Designing a nanobody against a HEPN domain-containing protein

How can a binder grip a helical surface where acidic side chains lie among aromatic and aliphatic ones? Covering a carboxylate strips away its water, so it needs a new polar partner, while its oily neighbours need close packing. This is the problem posed by the site on a HEPN domain-containing protein from unclassified Bacteroidota, whose sequence here may be a single domain. All structures and outcomes below are computed, so effects on binding are a model's presumably sensible guesses rather than measurements.

Target sequence: MKEVRPQEWIEIAYSRLEDAQFLLVDERVRTGTAQVYFAVYYACRALLEEEDFYFERHASVTGNVGRVTRYRERLDTSFPTAMQYRREQCDYELFAPDPDDADRWCRKAERFIERAETLL

Starting nanobody: EVQLVESGGGLVEAGGSLRLSCVASGLTSSIKGMAWFRQVPGQEREFVSHITRYRGYTYYADSVKGRFTISRDNAKNAMYLQMNELKPDDTAVYYCAALVSLPYPIVYPEEYDFWGQGTQVTVSS

Predicted structure:
Amino acid sequence: MKEVRPQEWIEIAYSRLEDAQFLLVDERVRTGTAQVYFAVYYACRALLEEEDFYFERHASVTGNVGRVTRYRERLDTSFPTAMQYRREQCDYELFAPDPDDADRWCRKAERFIERAETLL
Amino acid sequence: EVQLVESGGGLVEAGGSLRLSCVASGLTSSIKGMAWFRQVPGQEREFVSHITRYRGYTYYADSVKGRFTISRDNAKNAMYLQMNELKPDDTAVYYCAALVSLPYPIVYPEEYDFWGQGTQVTVSS
Repeated sequence: MKEVRPQEWIEIAYSRLEDAQFLLVDERVRTGTAQVYFAVYYACRALLEEEDFYFERHASVTGNVGRVTRYRERLDTSFPTAMQYRREQCDYELFAPDPDDADRWCRKAERFIERAETLL
Repeated sequence: EVQLVESGGGLVEAGGSLRLSCVASGLTSSIKGMAWFRQVPGQEREFVSHITRYRGYTYYADSVKGRFTISRDNAKNAMYLQMNELKPDDTAVYYCAALVSLPYPIVYPEEYDFWGQGTQVTVSS
């Protein structure tokens, strides 16, 4: 069975960012916000697996990036958990983020993924 | 760096069709999206169409929607613009552009990092 390399997670992260942007252009803000979260999640997975950390739970993936010193120094390591919270609010509650906020989060996600890619 | 070379421009009668090609070379793995822009002398470059790298989502300016189709061939590092039902107003120099970050929105020329030399499309009445 082939292992997924960290750079492959980054490619998945970018594909999810494309999903987010497409949905946001179509004014589907809740669904688009969820895709921003997934884009960030896969970037976090790449970062952790680059350091040989493997977590089964998604919340552990987003919550543990900041435990690695060089990531904490070079990334906004609070952003993944913030996006997890926003995605959960969209799924569980009747939360509809402001479209301008979702656009801003999408741009932050793009910068986060680009930065993560440089750290692999 | 990335180099972009357009081809396929020419003179065509109104209602006709043309297919533009753009071949990318160099550090093409860094490309996150590609687009076509067009420019009439004395005017700013106008967004025409964009295609994303991973999902292949396509975006079009309202003025060309339904008539133009963007596509790509990743094996050839090429992007295409099929232009049908051409109008005199489509006359312009068409530019291939590429970006290495995925900005939002994608319609502004200043967001694109690499540009081709352009290919002239002229649509006669």

Numbering runs sequentially along each chain, without an antibody scheme. All substitutions are in the nanobody, where position 32 belongs to CDR1, 52–59 to CDR2 and 99–104 to CDR3. Each round is compared with the parent sequence, the best design so far, and substitutions are carried forward only if they improve on it.

1. Problem: Binder Y57 in CDR2 packs against target E18, D19 and F22 and hydrogen-bonds to D19. What does Y57T do? Solution: The modelled interface deteriorates greatly, and the nanobody can no longer be placed reliably. Threonine keeps a hydroxyl but probably lacks the reach and ring surface to serve both the acid and the aromatic neighbour.

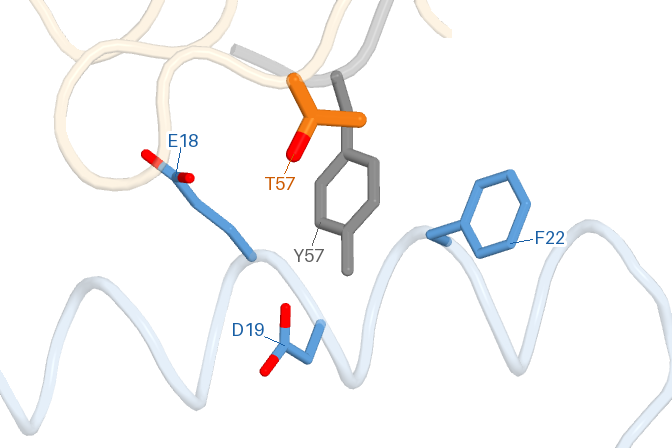
Y57T beside target E18, D19 and F22, with the old side chain gray, the new one orange and target residues blue. Throughout, dashed lines are the polar contacts of just the one model drawn; the description keeps to bonds found in a majority of the models.

2. Problem: Binder L102 in CDR3 touches target L17 and E18, and backbone hydrogen bonds link it to Q21 and E110. How does L102I fare? Solution: The score is essentially unchanged, so leucine stays. Isoleucine packs against target E110 in place of the earlier contacts, and binder Y104 leaves target V25. The rearrangement seems to bring no net benefit.

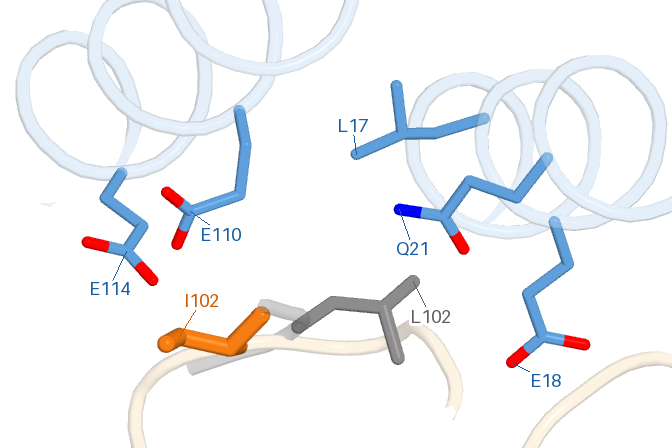
L102I with target L17, E18, Q21, E110 and E114.

3. Problem: Binder R55 touches target S15 and forms a salt bridge with D19, Y57 also bonds to D19, and Y59 rests on target F22 and V25. What follows from R55I, Y57S and Y59K? Solution: The variant is far inferior by the score, with no dependable binding position. Removing the partners of target D19 along with the aromatic cover of F22 is a plausible cause, though the individual effects cannot be separated.

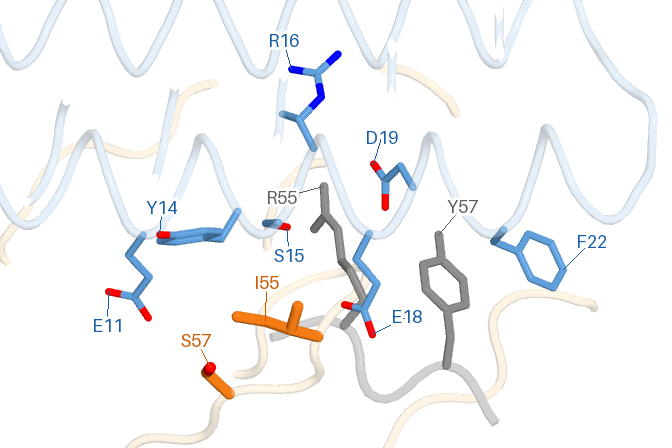
R55I and Y57S near target S15, R16, E18, D19 and F22.

4. Problem: In CDR3, L99 has no consistent target contact, V100 grazes target E114, and P103 grazes Q21. What is the effect of L99I, V100T and P103T? Solution: The modelled interface improves, and all three substitutions enter the parent sequence. T103 packs against target L17, Q21, C106, R107 and E110, bonding to E110 through both backbone and side chain. Binder S101 also gains a hydrogen bond to E110, while Y104 leaves target V25 and D103. I99 makes no lasting contact, and T100 only brushes target E110 and E114. Threonine offers an amide hydrogen and a hydroxyl that proline lacks, which may explain the gain, but P103T is not tested alone.

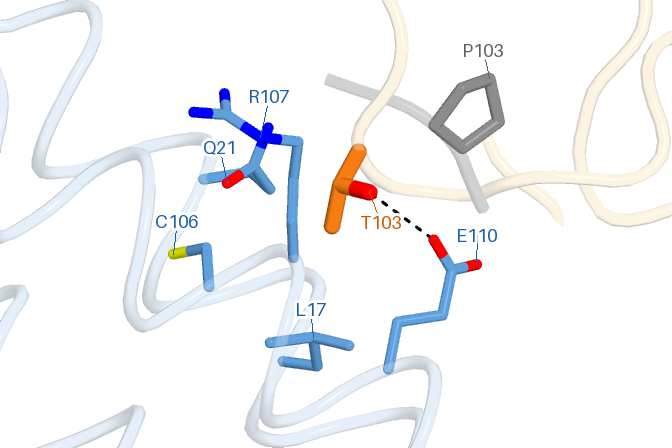
P103T among target L17, Q21, C106, R107 and E110.

5. Problem: Binder Y59 now only skims target F22 and V25, L102 lies against Y14, L17 and E18, and T103 bonds to E110. How do Y59L, L102V and T103G compare? Solution: By the score, the result is much inferior. The pose shifts, L59 has no steady partner, and G103 merely grazes target Q21, although V102 keeps leucine's contacts. Binder S101 loses its bond to target E110, and T52 and R55 lose some packing. Glycine may leave the loop poorly anchored, but the other substitutions could contribute.

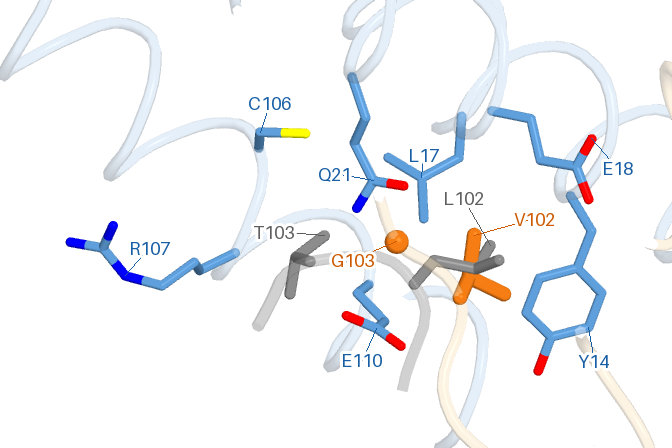
L102V and T103G with target Y14, L17, E18, Q21 and E110.

6. Problem: Binder L102 covers target Y14, L17 and E18, with a backbone hydrogen bond to E110. What happens with L102Y? Solution: The modelled interface deteriorates. Tyrosine keeps those contacts, adds packing on target Q21 and E110, and hydrogen-bonds to E18, but binder T103 comes away from target L17 and Q21. The larger ring may gain its contacts at its neighbour's expense.

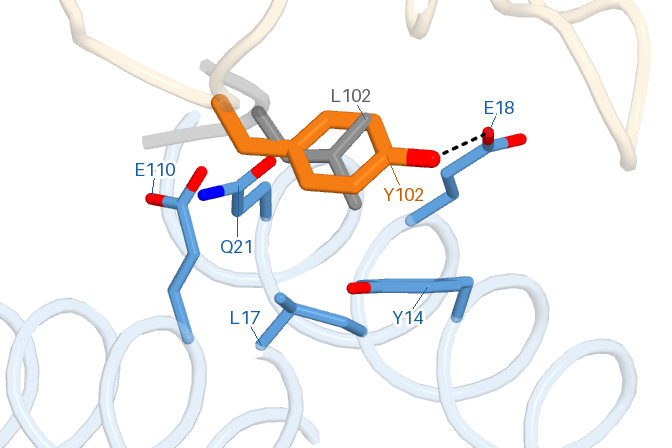
L102Y against target Y14, L17, E18, Q21 and E110.

7. Problem: Binder Y59 makes light contact with target F22 and V25. What does Y59I change? Solution: This variant is inferior by the score. I59 holds no stable contact, and binder T103 loses touch with target Q21. Even a glancing aromatic contact may be useful, and the shorter isoleucine seems unable to supply a replacement.

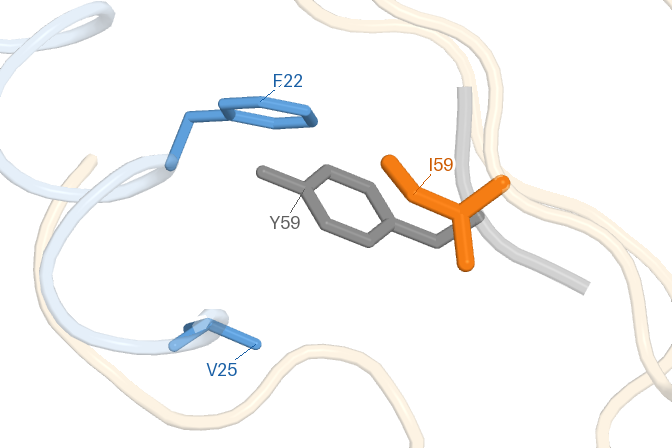
Y59I beside target F22 and V25.

8. Problem: Binder Y57 engages target E18, D19 and F22, Y59 skims F22 and V25, and L102 covers Y14, L17 and E18. What comes of Y57P, Y59R and L102R? Solution: A large deterioration follows, leaving the modelled binding position uncertain. The arginines suit an acidic surface in principle, but the combination probably sacrifices too much packing, and proline may distort CDR2.

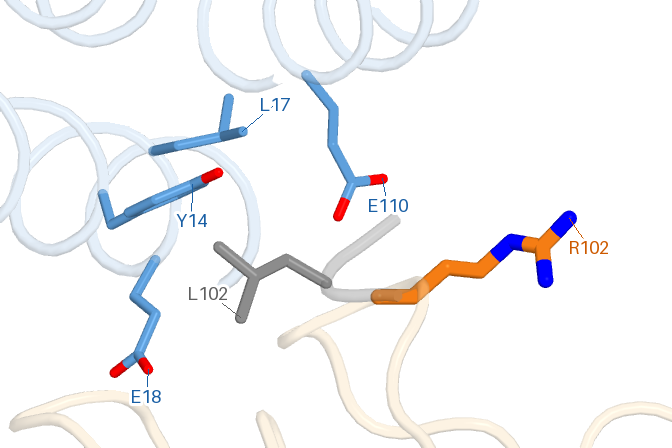
L102R, laid onto the parent's pose, with target Y14, L17, E18 and E110.

9. Problem: Binder T52 hydrogen-bonds to target E18, Y54 spreads over E11, Y14, S15 and E18, and Y104 brushes R107. How do T52R, Y54N and Y104F fare? Solution: They are far inferior by the score, and no trustworthy pose emerges. Arginine may crowd the space around target E18, while asparagine offers much less surface than tyrosine. No single substitution can be blamed.

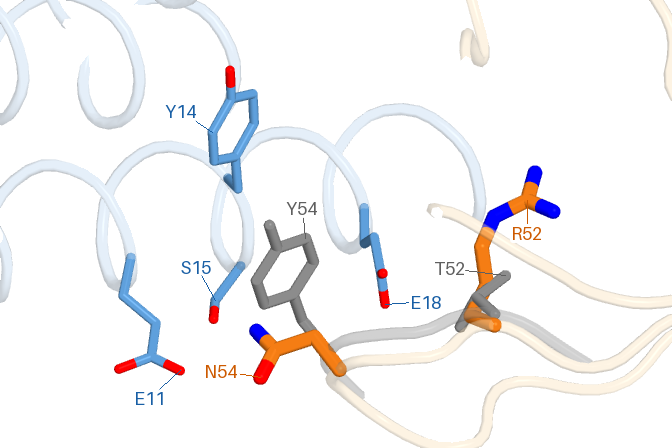
Y54N and T52R, laid onto the parent's pose, with target E11, Y14, S15 and E18.

10. Problem: Binder Y59 lightly touches target F22 and V25, while S101 and T103 hydrogen-bond to E110. What results from Y59S, S101D and T103P? Solution: The modelled interface deteriorates sharply. The nanobody adopts a different pose, with P103 against target I12 and no regular partners for S59 or D101. Aspartate would be expected to repel target E110 and proline cannot donate a hydrogen bond to it, which may together undo the CDR3 attachment.

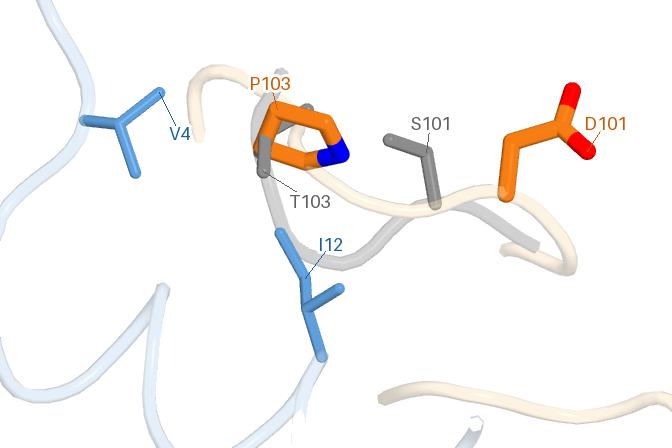
T103P and S101D near target V4 and I12, with the parent laid onto the variant's pose.

11. Problem: Binder S101, L102 and T103 all bond to target E110, and the latter two pack against L17. What do S101R, L102K and T103L do? Solution: The score marks the variant as inferior. R101 and K102 only graze target E110, with R101 also brushing E114. L103 packs against target Y14 and L17 and retains a backbone bond to E110. Binder K32 trades its contact with target Y14 for a salt bridge to E114. Added positive charge apparently does not make up for the lost hydrogen bonds and packing.

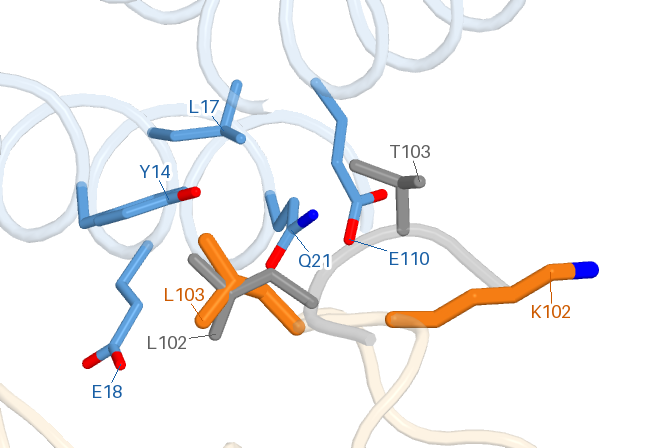
T103L and L102K near target Y14, L17, E18 and E110, with the parent laid onto the variant's pose.

12. Problem: In the current loop, binder L102 sits on target Y14, L17 and E18 and has a backbone bond to E110. What does L102I do here? Solution: The modelled interface improves, and I102 joins the parent sequence. Isoleucine keeps the same partners, while binder T103 loses target Q21, so the contacts do not explain the gain. Since this substitution was neutral in round 2, its branched shape may suit the loop only after the changes of round 4.

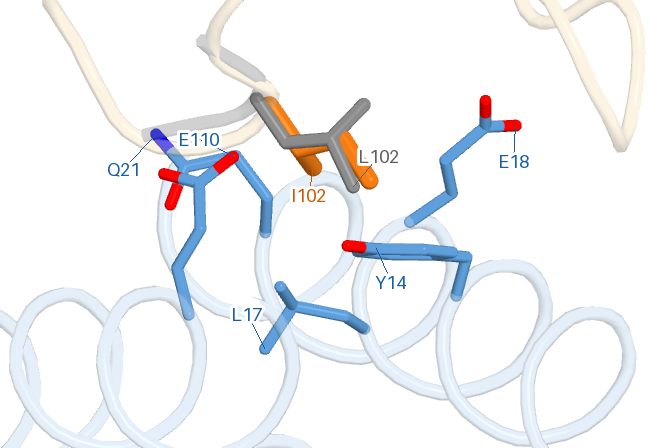
L102I with target Y14, L17, E18, Q21 and E110.

13. Problem: Binder Y54 and I102 both contact target Y14 and E18, and S101 bonds to E110. What is the effect of Y54K, S101K and I102S? Solution: The design is greatly inferior by the score, and its placement becomes unreliable. Both loops give up nonpolar cover around target Y14, which flexible lysines and a small serine probably cannot replace.

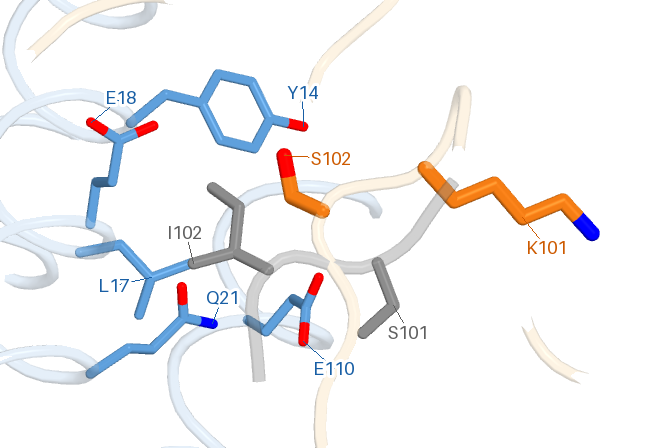
I102S and S101K beside target Y14, L17, E18, Q21 and E110.

14. Problem: Binder T52 bonds to target E18, while R55 and Y57 bond to D19. How do T52H, R55H and Y57H compare? Solution: The modelled interface suffers a large deterioration. In a shifted pose, H52 touches target E18 without a hydrogen bond, and H55 and H57 lie against Y14. Histidine is mostly uncharged at neutral pH and shorter than arginine or tyrosine, so it may be unable to rebuild the network around the acids.

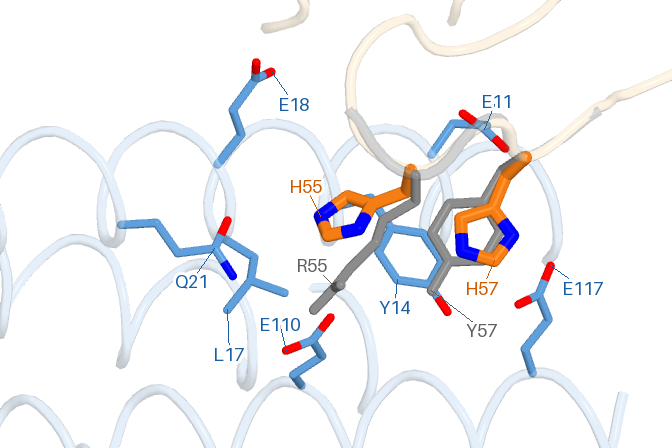
R55H and Y57H near target Y14, L17 and E18, with the parent laid onto the variant's pose.

15. Problem: Binder T52 bonds to target E18, Y57 bonds to D19, and both Y57 and Y59 touch F22. What follows from T52R, Y57F and Y59V? Solution: The variant proves far inferior by the score. The pose moves, and R52 packs against target E18 without bonding to it. F57 keeps target E18 and F22 but loses D19, and V59 has no persistent contact. Binder R55 gains packing on target E18 and moves away from the like-charged R16. The missing hydroxyls at 52 and 57 may matter, though neither loss is isolated.

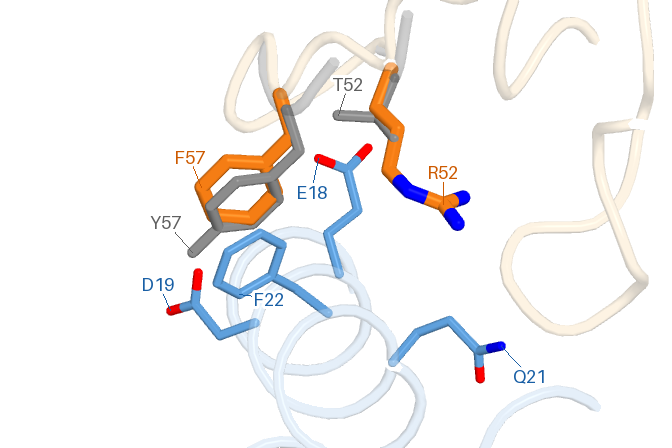
Y57F and T52R with target E18, D19, Q21 and F22.

16. Problem: Binder R53 meets target E18 through a backbone hydrogen bond. What does R53K do? Solution: The modelled interface holds roughly level, and arginine is retained. K53 makes the same bond, as one would expect when the contact uses the main chain and the charge is conserved.

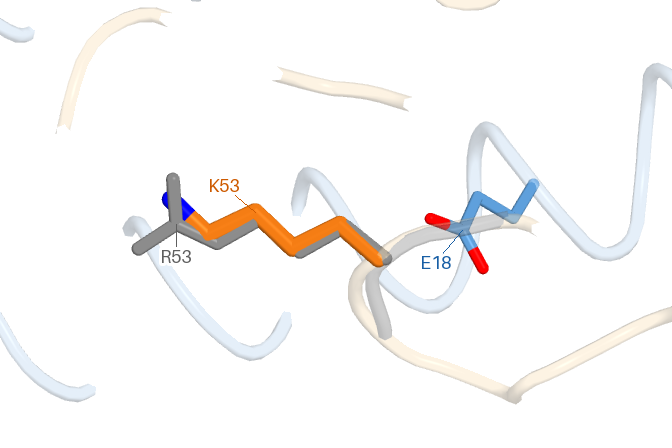
R53K beside target E18.

17. Problem: Binder Y54, R55 and Y57 cover the target helix from E11 to F22, with R55 paired to D19. What comes of Y54K, R55E and Y57A? Solution: The result is much inferior by the score, with no credible docking arrangement. Glutamate would face acidic target D19 just as both aromatic rings disappear, so repulsion and lost packing probably combine.

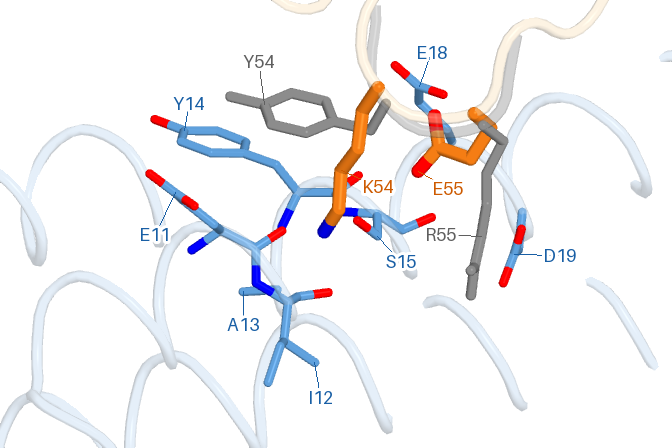
R55E and Y54K, laid onto the parent's pose, with target E11, Y14, S15, E18 and D19.

18. Problem: Binder K32 in CDR1 packs against target Y14. How does K32V fare? Solution: The modelled interface deteriorates severely, and the model settles on no reliable pose. Lysine's long chain may reach the ring where valine cannot, and its charge may suit the acidic surroundings. Its modest contact does not fully explain so large an effect.

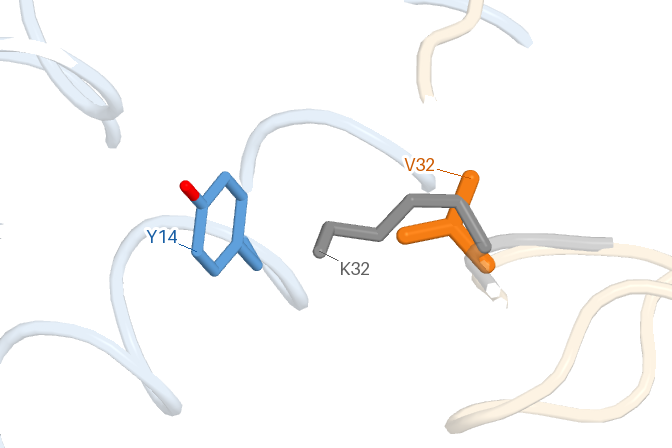
K32V, laid onto the parent's pose, with target Y14.

The best design comes from round 12 and carries L99I, V100T, L102I and P103T. It is far superior to the starting nanobody by the score, and its interface is predicted with confidence.

Final nanobody: EVQLVESGGGLVEAGGSLRLSCVASGLTSSIKGMAWFRQVPGQEREFVSHITRYRGYTYYADSVKGRFTISRDNAKNAMYLQMNELKPDDTAVYYCAAITSITYPIVYPEEYDFWGQGTQVTVSS

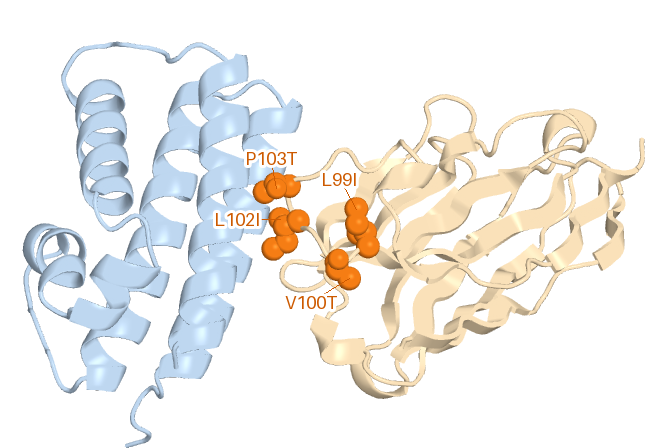
The whole final complex, with the target pale blue, the binder pale orange and side chains that differ from the start as orange spheres.

The predictions favor a binder that gives this target's acids well-placed hydrogen bonds and covers the nonpolar surface beside them. In CDR2, that means a small hydroxyl at 52 and backbone bonds from 53–55 for target E18, a broad ring at 54, and arginine at 55 with tyrosine at 57 for target D19. Binder Y57 and Y59 cover target F22, and K32 supports target Y14. Single substitutions back the choices at 32, 57 and 59, whereas those at 52, 54 and 55 rest on contacts and combined changes. Position 53 accepts lysine as well as arginine.

In CDR3, the predictions favor small hydroxyl-bearing residues at 101 and 103 facing target E110, again without isolated tests, and isoleucine between them against target Y14, L17 and E18. They disfavor shortening K32 or the CDR2 tyrosines, a bulky ring at 102, and combinations that put acids opposite target D19 or E110. Nor do they reward exchanging fitted contacts for extra positive charge simply because the site is acidic.